# Side-chain changes in a minibinder against MraZ

The starting design is a helical minibinder of 63 residues that lies against a largely helical surface of the transcriptional regulator MraZ from a Deltaproteobacteria bacterium.

Target sequence: MLFPSLNAELRLDPKGRVMLPRALRTALDLAGVNRLVAFANGGPGAGLAFYKVEDFAAMAERYQGADPMDPRARLFALAVHSTAQRVSIDSAGRMLIPKELRSLLSLERDLYLFTAGPWFELWDRRRWADQAYPDAASLWEQLNGLGALSMPRTEPVAP

Starting design: SFFRSFDRLRDRLYRMIRDGVSLSKVRAEAKRWLRKNMPDVSDDDIDAFIDFLIKYLIALNDR

Structure prediction before any mutation:
Amino acid sequence: MLFPSLNAELRLDPKGRVMLPRALRTALDLAGVNRLVAFANGGPGAGLAFYKVEDFAAMAERYQGADPMDPRARLFALAVHSTAQRVSIDSAGRMLIPKELRSLLSLERDLYLFTAGPWFELWDRRRWADQAYPDAASLWEQLNGLGALSMPRTEPVAP
Amino acid sequence: SFFRSFDRLRDRLYRMIRDGVSLSKVRAEAKRWLRKNMPDVSDDDIDAFIDFLIKYLIALNDR
């Protein structure tokens, strides 16, 4: 099951909540989903990734059952494992971002959300601009080239 | 297993931070575990991961 293809600029409210985009709220409501798993999608200054609980569980089984040959893939798996938390979506479609994740990733007021098929990501808007340029490497690019550690695959992501 | 052993380390590091143990001692504890359990990882990568982990645990303690 895929999230609808979208991106959006969001704002973190004073209580640490974001209002999810309407199309995303509608998809979650239709699927009966009011909880997700959030985790840091890399090192400091990376973004948050959000999976449905069952999709994260499948990914975690692959990481815990696999013996990755690449040491960086094992460190990435520890980073994901260390920060994974359940987050709730309230009846209005707001989602509280845990304070420790906001602090770890320096999430300020202005955020950027995009969907990536079976998951979506939330980034600080300033850091997203920095990460999108060639002078910043992402663990996703490194892991995709290595093949030793892969995200759960469902369906291709469409823009 | 590897992840269960790591969970025990993380819980120990969190308790050390909560109890006011110096960050240099917390780093040393983490580095010993990583060197033992991931001997093929460079010290630079280990240190970067420790920075990430400690930043998270400090934020968790301040929650």

Binder helix 1 meets target L78, H81 and S82, and the loop before helix 3 covers target P71 and L75. Helix 3 runs from target R72, past A79 and T83, to E100 and L104. All structures and shifts in binding described here come from computation, and none has been checked by experiment. Each mutant is compared with the parent sequence, the best design up to that point.

## 1. V41L+R63S

Predicted affinity increases with V41L+R63S. In the binder loop, leucine keeps valine's contacts with target P71 and L75 and may fill that nonpolar patch more fully. At the C terminus, serine replaces arginine's salt bridge to target E100 with a hydrogen bond and also touches target K99. Neither change is tested alone, so the credit cannot be divided. Both enter the parent sequence.

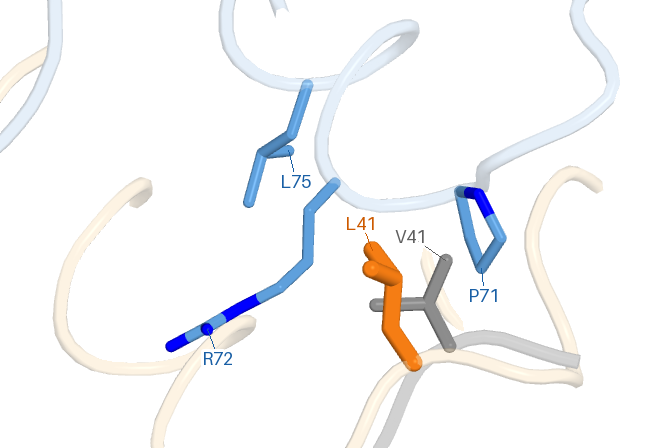
V41L beside target P71, R72 and L75, with the old side chain in gray, the new one in orange and target residues in blue. Dashes in these pictures mark polar contacts in a single prediction; the text counts only contacts that most of the models share.

## 2. L60P

The L60P mutant is predicted to bind much worse. Binder L60, late in helix 3, rests against target E100, whereas proline only grazes target K99 and S103. Far away, binder F3 loses its contact with target Y63. Proline lacks the amide hydrogen needed within a helix, so it probably distorts the backbone as well as removing a contact. Leucine stays.

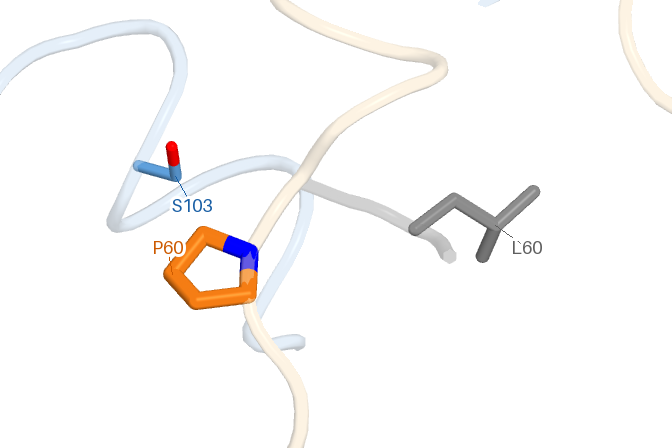
L60P near target S103, with the old binder laid onto the new pose.

## 3. F6Y

With F6Y, in helix 1, the modelled interface improves. The parent's phenylalanine touches target L78. Tyrosine keeps that contact, lies against target H81 and forms a hydrogen bond to target S82. The added hydroxyl seems to suit a spot where nonpolar surface borders a polar side chain. Y6 is carried forward.

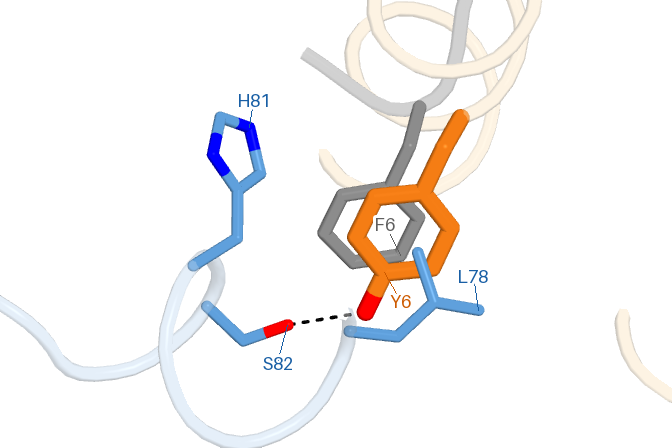
F6Y with target L78, H81 and S82.

## 4. Y56I

Computed binding goes down sharply with Y56I. In helix 3, tyrosine spans target T83, E100, L101 and L104 and hydrogen-bonds to target Q85. Isoleucine retains only T83 and L104, and neighboring binder F52 loses target A40 and G43. A short, branched side chain apparently cannot replace the ring's reach and polar tip, and the parent keeps tyrosine.

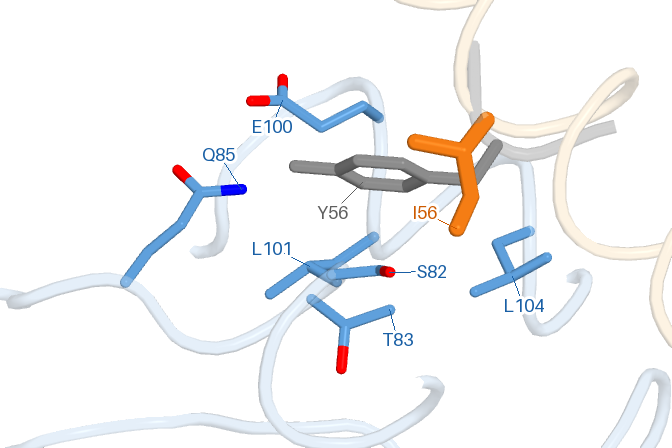
Y56I among target S82, T83, Q85, E100, L101 and L104.

## 5. R10F

R10F is computed to be favorable. Arginine at this helix 1 position touches target S82 and hydrogen-bonds to its backbone. Phenylalanine gives up the bond but still rests on the serine. The contacts alone do not explain the gain, though a rigid ring may cover this spot at less cost than a flexible, charged chain. F10 joins the parent sequence.

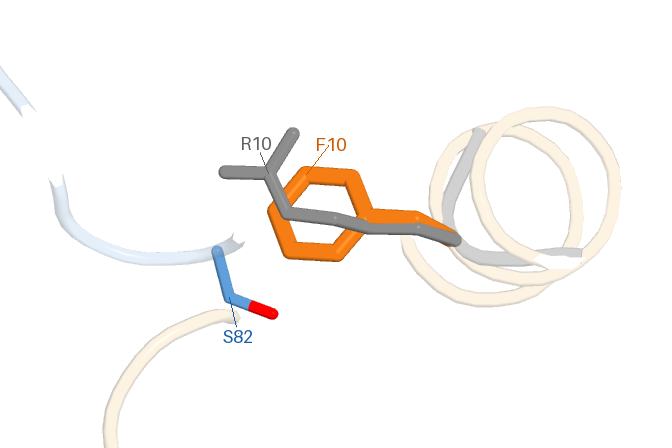
R10F next to target S82.

## 6. L34F

L34F leaves predicted affinity essentially unchanged. Leucine in helix 2 only brushes target L75, while phenylalanine reaches target L78. Binder D45 and A48 pick up contact with target L139, but D45 no longer lies against target R72. These shifts may offset one another, and the change is not kept.

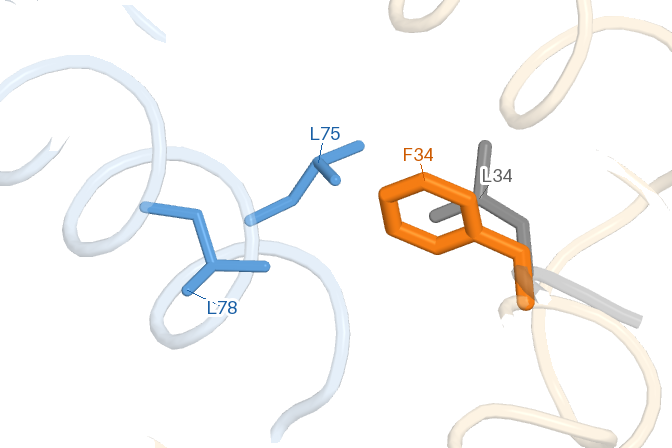
L34F near target L75 and L78.

## 7. K55P

The modelled interface deteriorates with K55P. Lysine in helix 3 lies along target L104 and hydrogen-bonds to its backbone. Proline hardly reaches that residue, and binder F52 loses target A40. Both the missing bond and a strained helix are plausible causes. K55 remains.

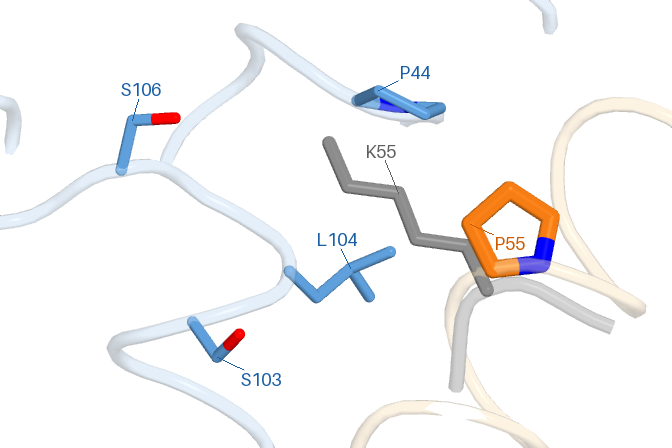
K55P with target P44, S103, L104 and S106.

## 8. F52N

F52N causes a large decrease in predicted affinity. From the middle of helix 3, phenylalanine fits among target A40, G43, P44, A79, T83 and L104. Asparagine touches only P44. A small polar amide probably leaves this mostly nonpolar pocket unfilled and finds little to replace its bonds to water. The mutant is discarded.

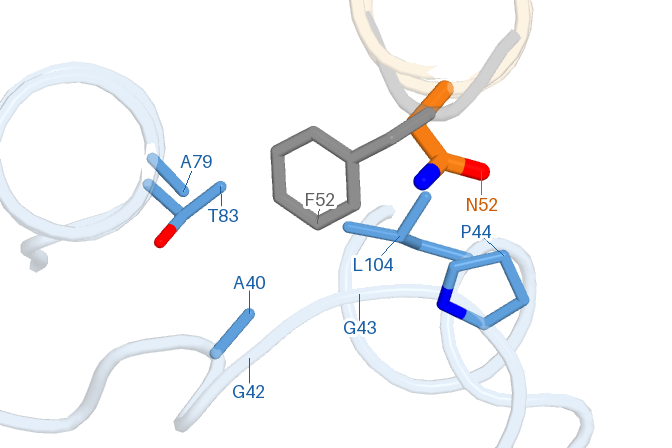
F52N amid target A40, G42, G43, P44, A79, T83 and L104.

## 9. D7H

D7H is computed to be strongly unfavorable. Aspartate in helix 1 hydrogen-bonds to target H81, while histidine makes no lasting contact with the target. Binder Y6 also loses H81, and binder F3 loses target Y63. The carboxylate appears to be a good partner for the target's imidazole and may help hold helix 1 in place. D7 is retained.

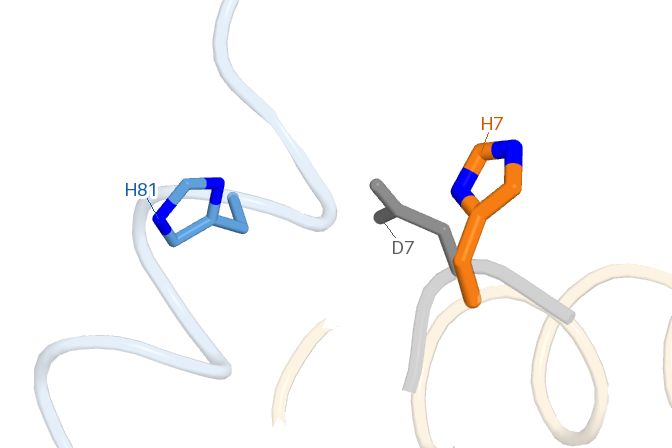
D7H beside target H81.

## 10. F10W

The F10W mutant is predicted to bind worse. Like phenylalanine, tryptophan rests on target S82, and it adds a hydrogen bond to that residue's backbone. Elsewhere, binder D45 loses some contact with target R72. The local contacts do not account for the decline, although the larger ring may fit less easily. Both arginine and tryptophan make this backbone bond and both fare worse than phenylalanine, which stays.

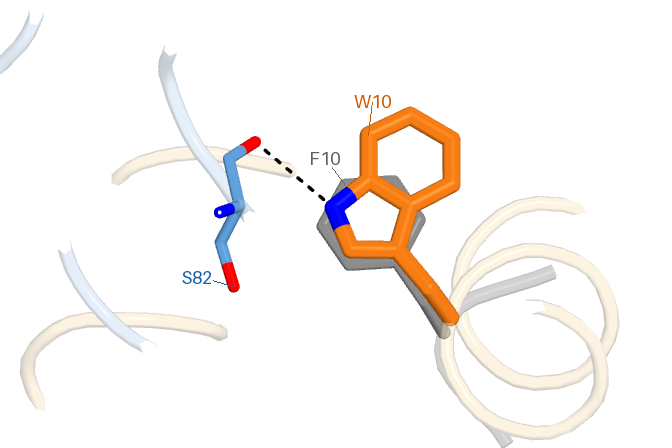
F10W at target S82.

## 11. M38I

Computed binding holds about level with M38I. Methionine in the binder loop touches target R74 and L75. Isoleucine keeps R74 and exchanges L75 for target P71, while binder W33 gains contact with target L78. Either nonpolar side chain seems adequate here, and the parent keeps methionine.

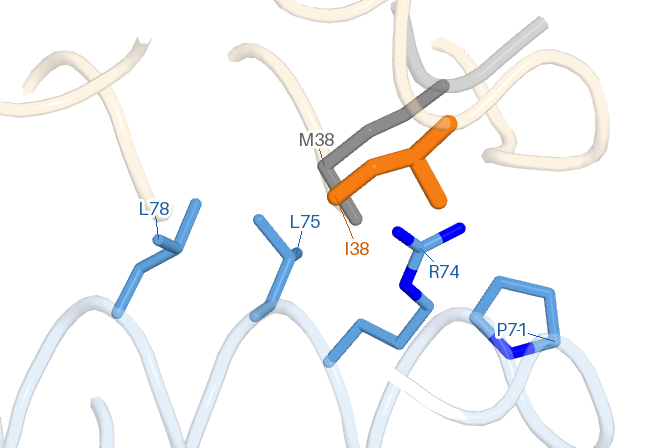
M38I with target P71, R74, L75 and L78.

## 12. D7S+F10W

Predicted affinity decreases steeply with D7S+F10W. Serine loses aspartate's hydrogen bond to target H81 and has no stable contact of its own, while tryptophan again bonds to the backbone of target S82. Binder F3 and L41 lose target Y63 and P71, respectively. The decline exceeds that of F10W alone, which suggests an additional cost from removing D7, in line with D7H. Neither change is adopted.

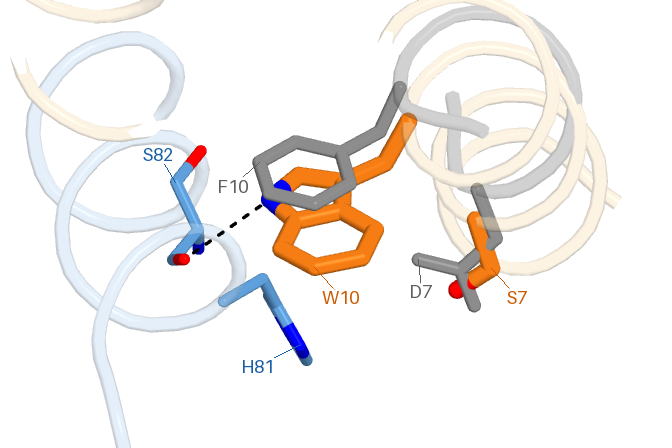
F10W and D7S beside target H81 and S82.

## 13. F2Y

F2Y is computed to be roughly neutral. At the start of helix 1, either ring lies against target R74 and L78, and the new hydroxyl forms no hydrogen bond to the target. Binder W33 and M38 gain contact with L78, without evident benefit. The ring seems to be what counts here, and F2 is left in place.

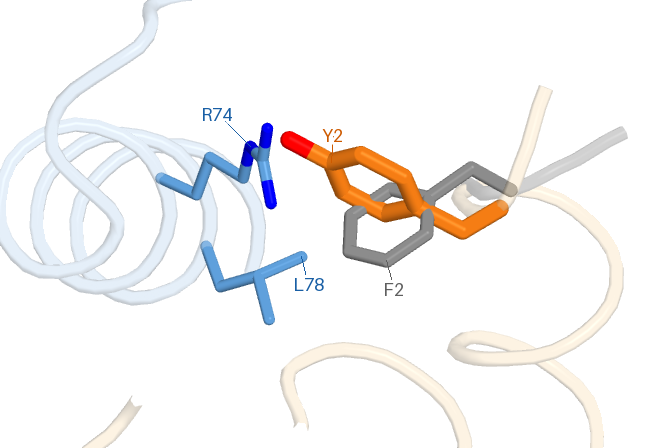
F2Y against target R74 and L78.

## 14. L53S

With L53S, computed binding goes down. Leucine in helix 3 has only marginal contact with target S82, and serine has no persistent target contact. However, binder Y6 loses both its contact with target H81 and its hydrogen bond to S82. L53 may therefore work indirectly, as nonpolar support that positions helix 1. It stays in the parent sequence.

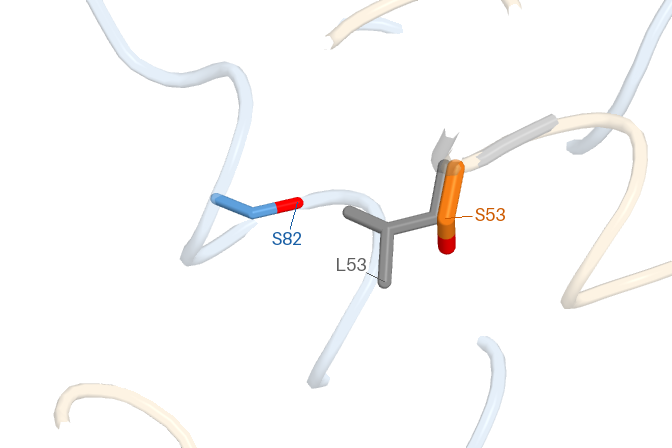
L53S near target S82.

## 15. F10M+D45N

The modelled interface deteriorates markedly with F10M+D45N. Methionine scarcely reaches target S82, where the phenylalanine ring sat. Early in helix 3, the neutral asparagine loses aspartate's salt bridge to target R72 and only skims R72 and L75. Either loss could matter, and this mutant cannot separate them. The parent sequence is unchanged.

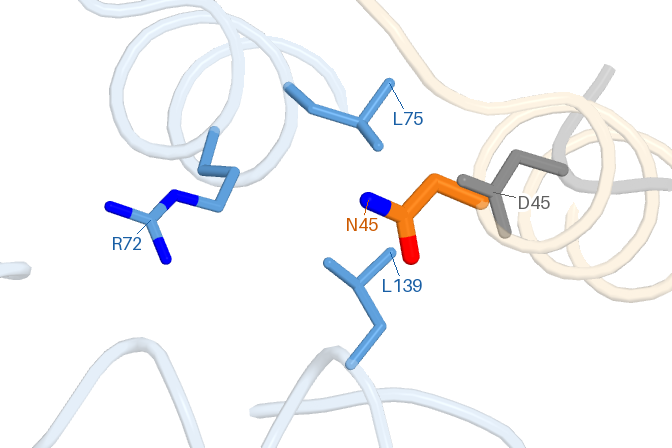
D45N with target R72, L75 and L139.

## 16. L41R

L41R is predicted to bind worse than the parent. Arginine keeps leucine's contacts with target P71 and L75 and extends to target R72, but binder D45 loses its salt bridge to that residue. A positive charge beside R72 probably disturbs the ion pair and is a poor match for the nonpolar patch. L41 is kept.

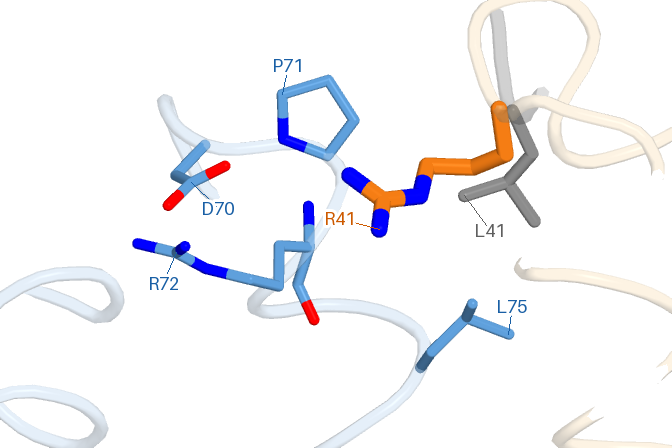
L41R among target D70, P71, R72 and L75.

## 17. F3L+F49W

F3L+F49W is computed to be highly unfavorable. In helix 1, F3 touches target Y63, Q64, L78 and H81, of which leucine retains only H81. In helix 3, tryptophan meets the same target residues as F49, namely L75, L78 and A79. The lost contacts point toward position 3, but crowding by tryptophan cannot be excluded because neither change is made alone. Both phenylalanines remain.

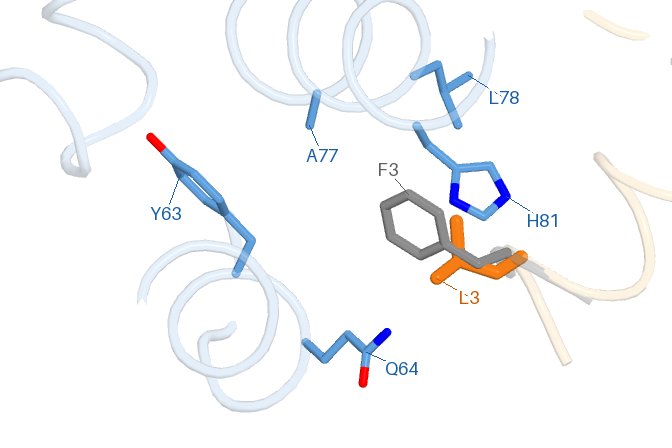
F3L with target Y63, Q64, A77, L78 and H81.

## 18. F2Q

Predicted affinity decreases with F2Q. Glutamine gives up the ring's contacts with target R74 and L78 and makes only glancing contact with target Q64. Adjacent binder F3 loses target Y63. Since tyrosine is tolerated here, the likely cause is the loss of a flat aromatic surface. The change is rejected.

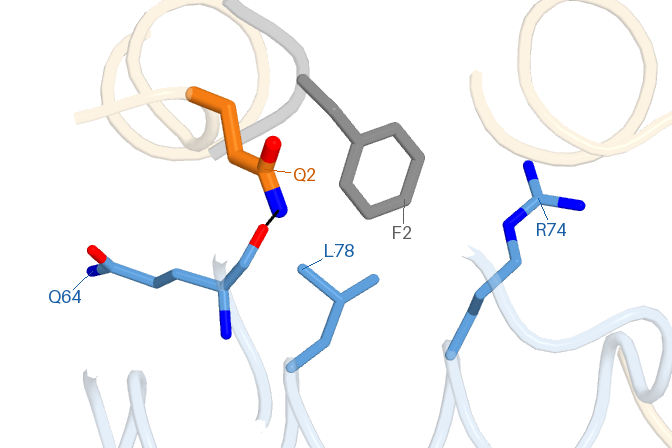
F2Q near target Q64, R74 and L78.

## 19. F49H

Computed binding goes down with F49H. Histidine touches target L75, L78 and A79, just as phenylalanine does, but a smaller, polar ring is probably less suited to these nonpolar side chains. Binder Y6 also loses target H81 and its hydrogen bond to target S82, suggesting that the effect spreads to helix 1. F49 stays.

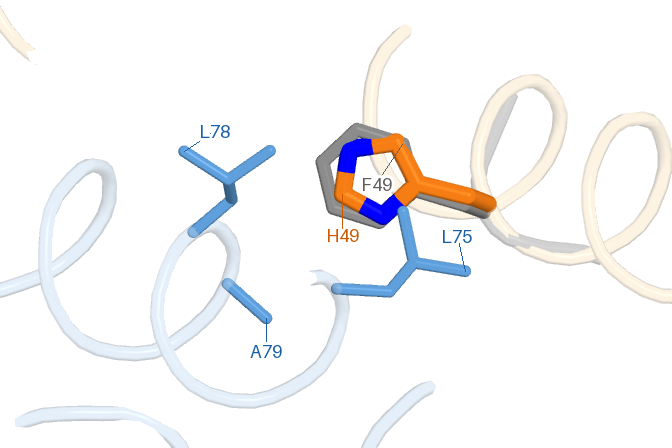
F49H against target L75, L78 and A79.

## The final design and what the target favors

The best design is the one reached with mutant 5. It carries F6Y+R10F+V41L+R63S and is predicted to bind much better than the starting design, with a confidently modelled interface.

Final design: SFFRSYDRLFDRLYRMIRDGVSLSKVRAEAKRWLRKNMPDLSDDDIDAFIDFLIKYLIALNDS

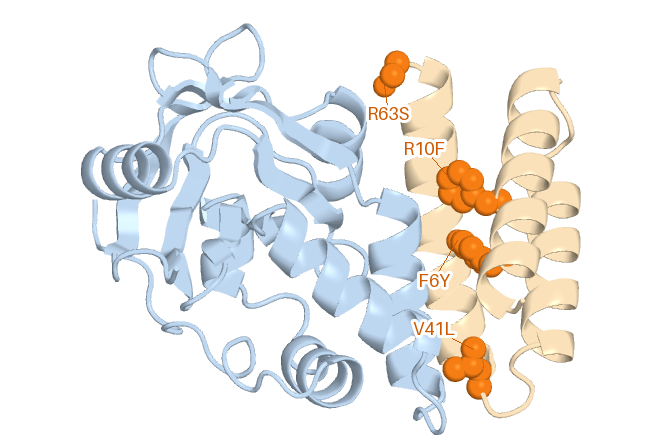
The whole final complex, with the target in pale blue, the binder in pale orange and side chains that differ from the start as orange spheres.

The predictions favor aromatic side chains along the target's nonpolar surface. In binder helix 3, F49 covers target L75, L78 and A79, and F52 occupies the pocket bounded by target A40, P44, T83 and L104. In helix 1, phenylalanine or tyrosine at position 2 covers target R74 and L78, and phenylalanine is preferred over arginine or tryptophan at position 10. F3 spans target Y63 to H81, although its contribution is not isolated.

Polar groups are favored where they meet a specific partner: binder Y6 with target S82, D7 with target H81, Y56 with target Q85 and, probably, K55 with the backbone of target L104 and D45 with target R72. An extra hydrogen bond is no guarantee of better predicted binding, as W10 shows. Binder positions 34 and 38 tolerate the nonpolar alternatives tried, while leucine at 53 appears to support the interface despite little direct contact.

The predictions argue against proline at positions 55 and 60 of helix 3, a positive charge at position 41 beside target R72, and smaller or more polar non-equivalents in place of the rings at positions 2, 49, 52 and 56, such as the glutamine, histidine, asparagine and isoleucine tried there.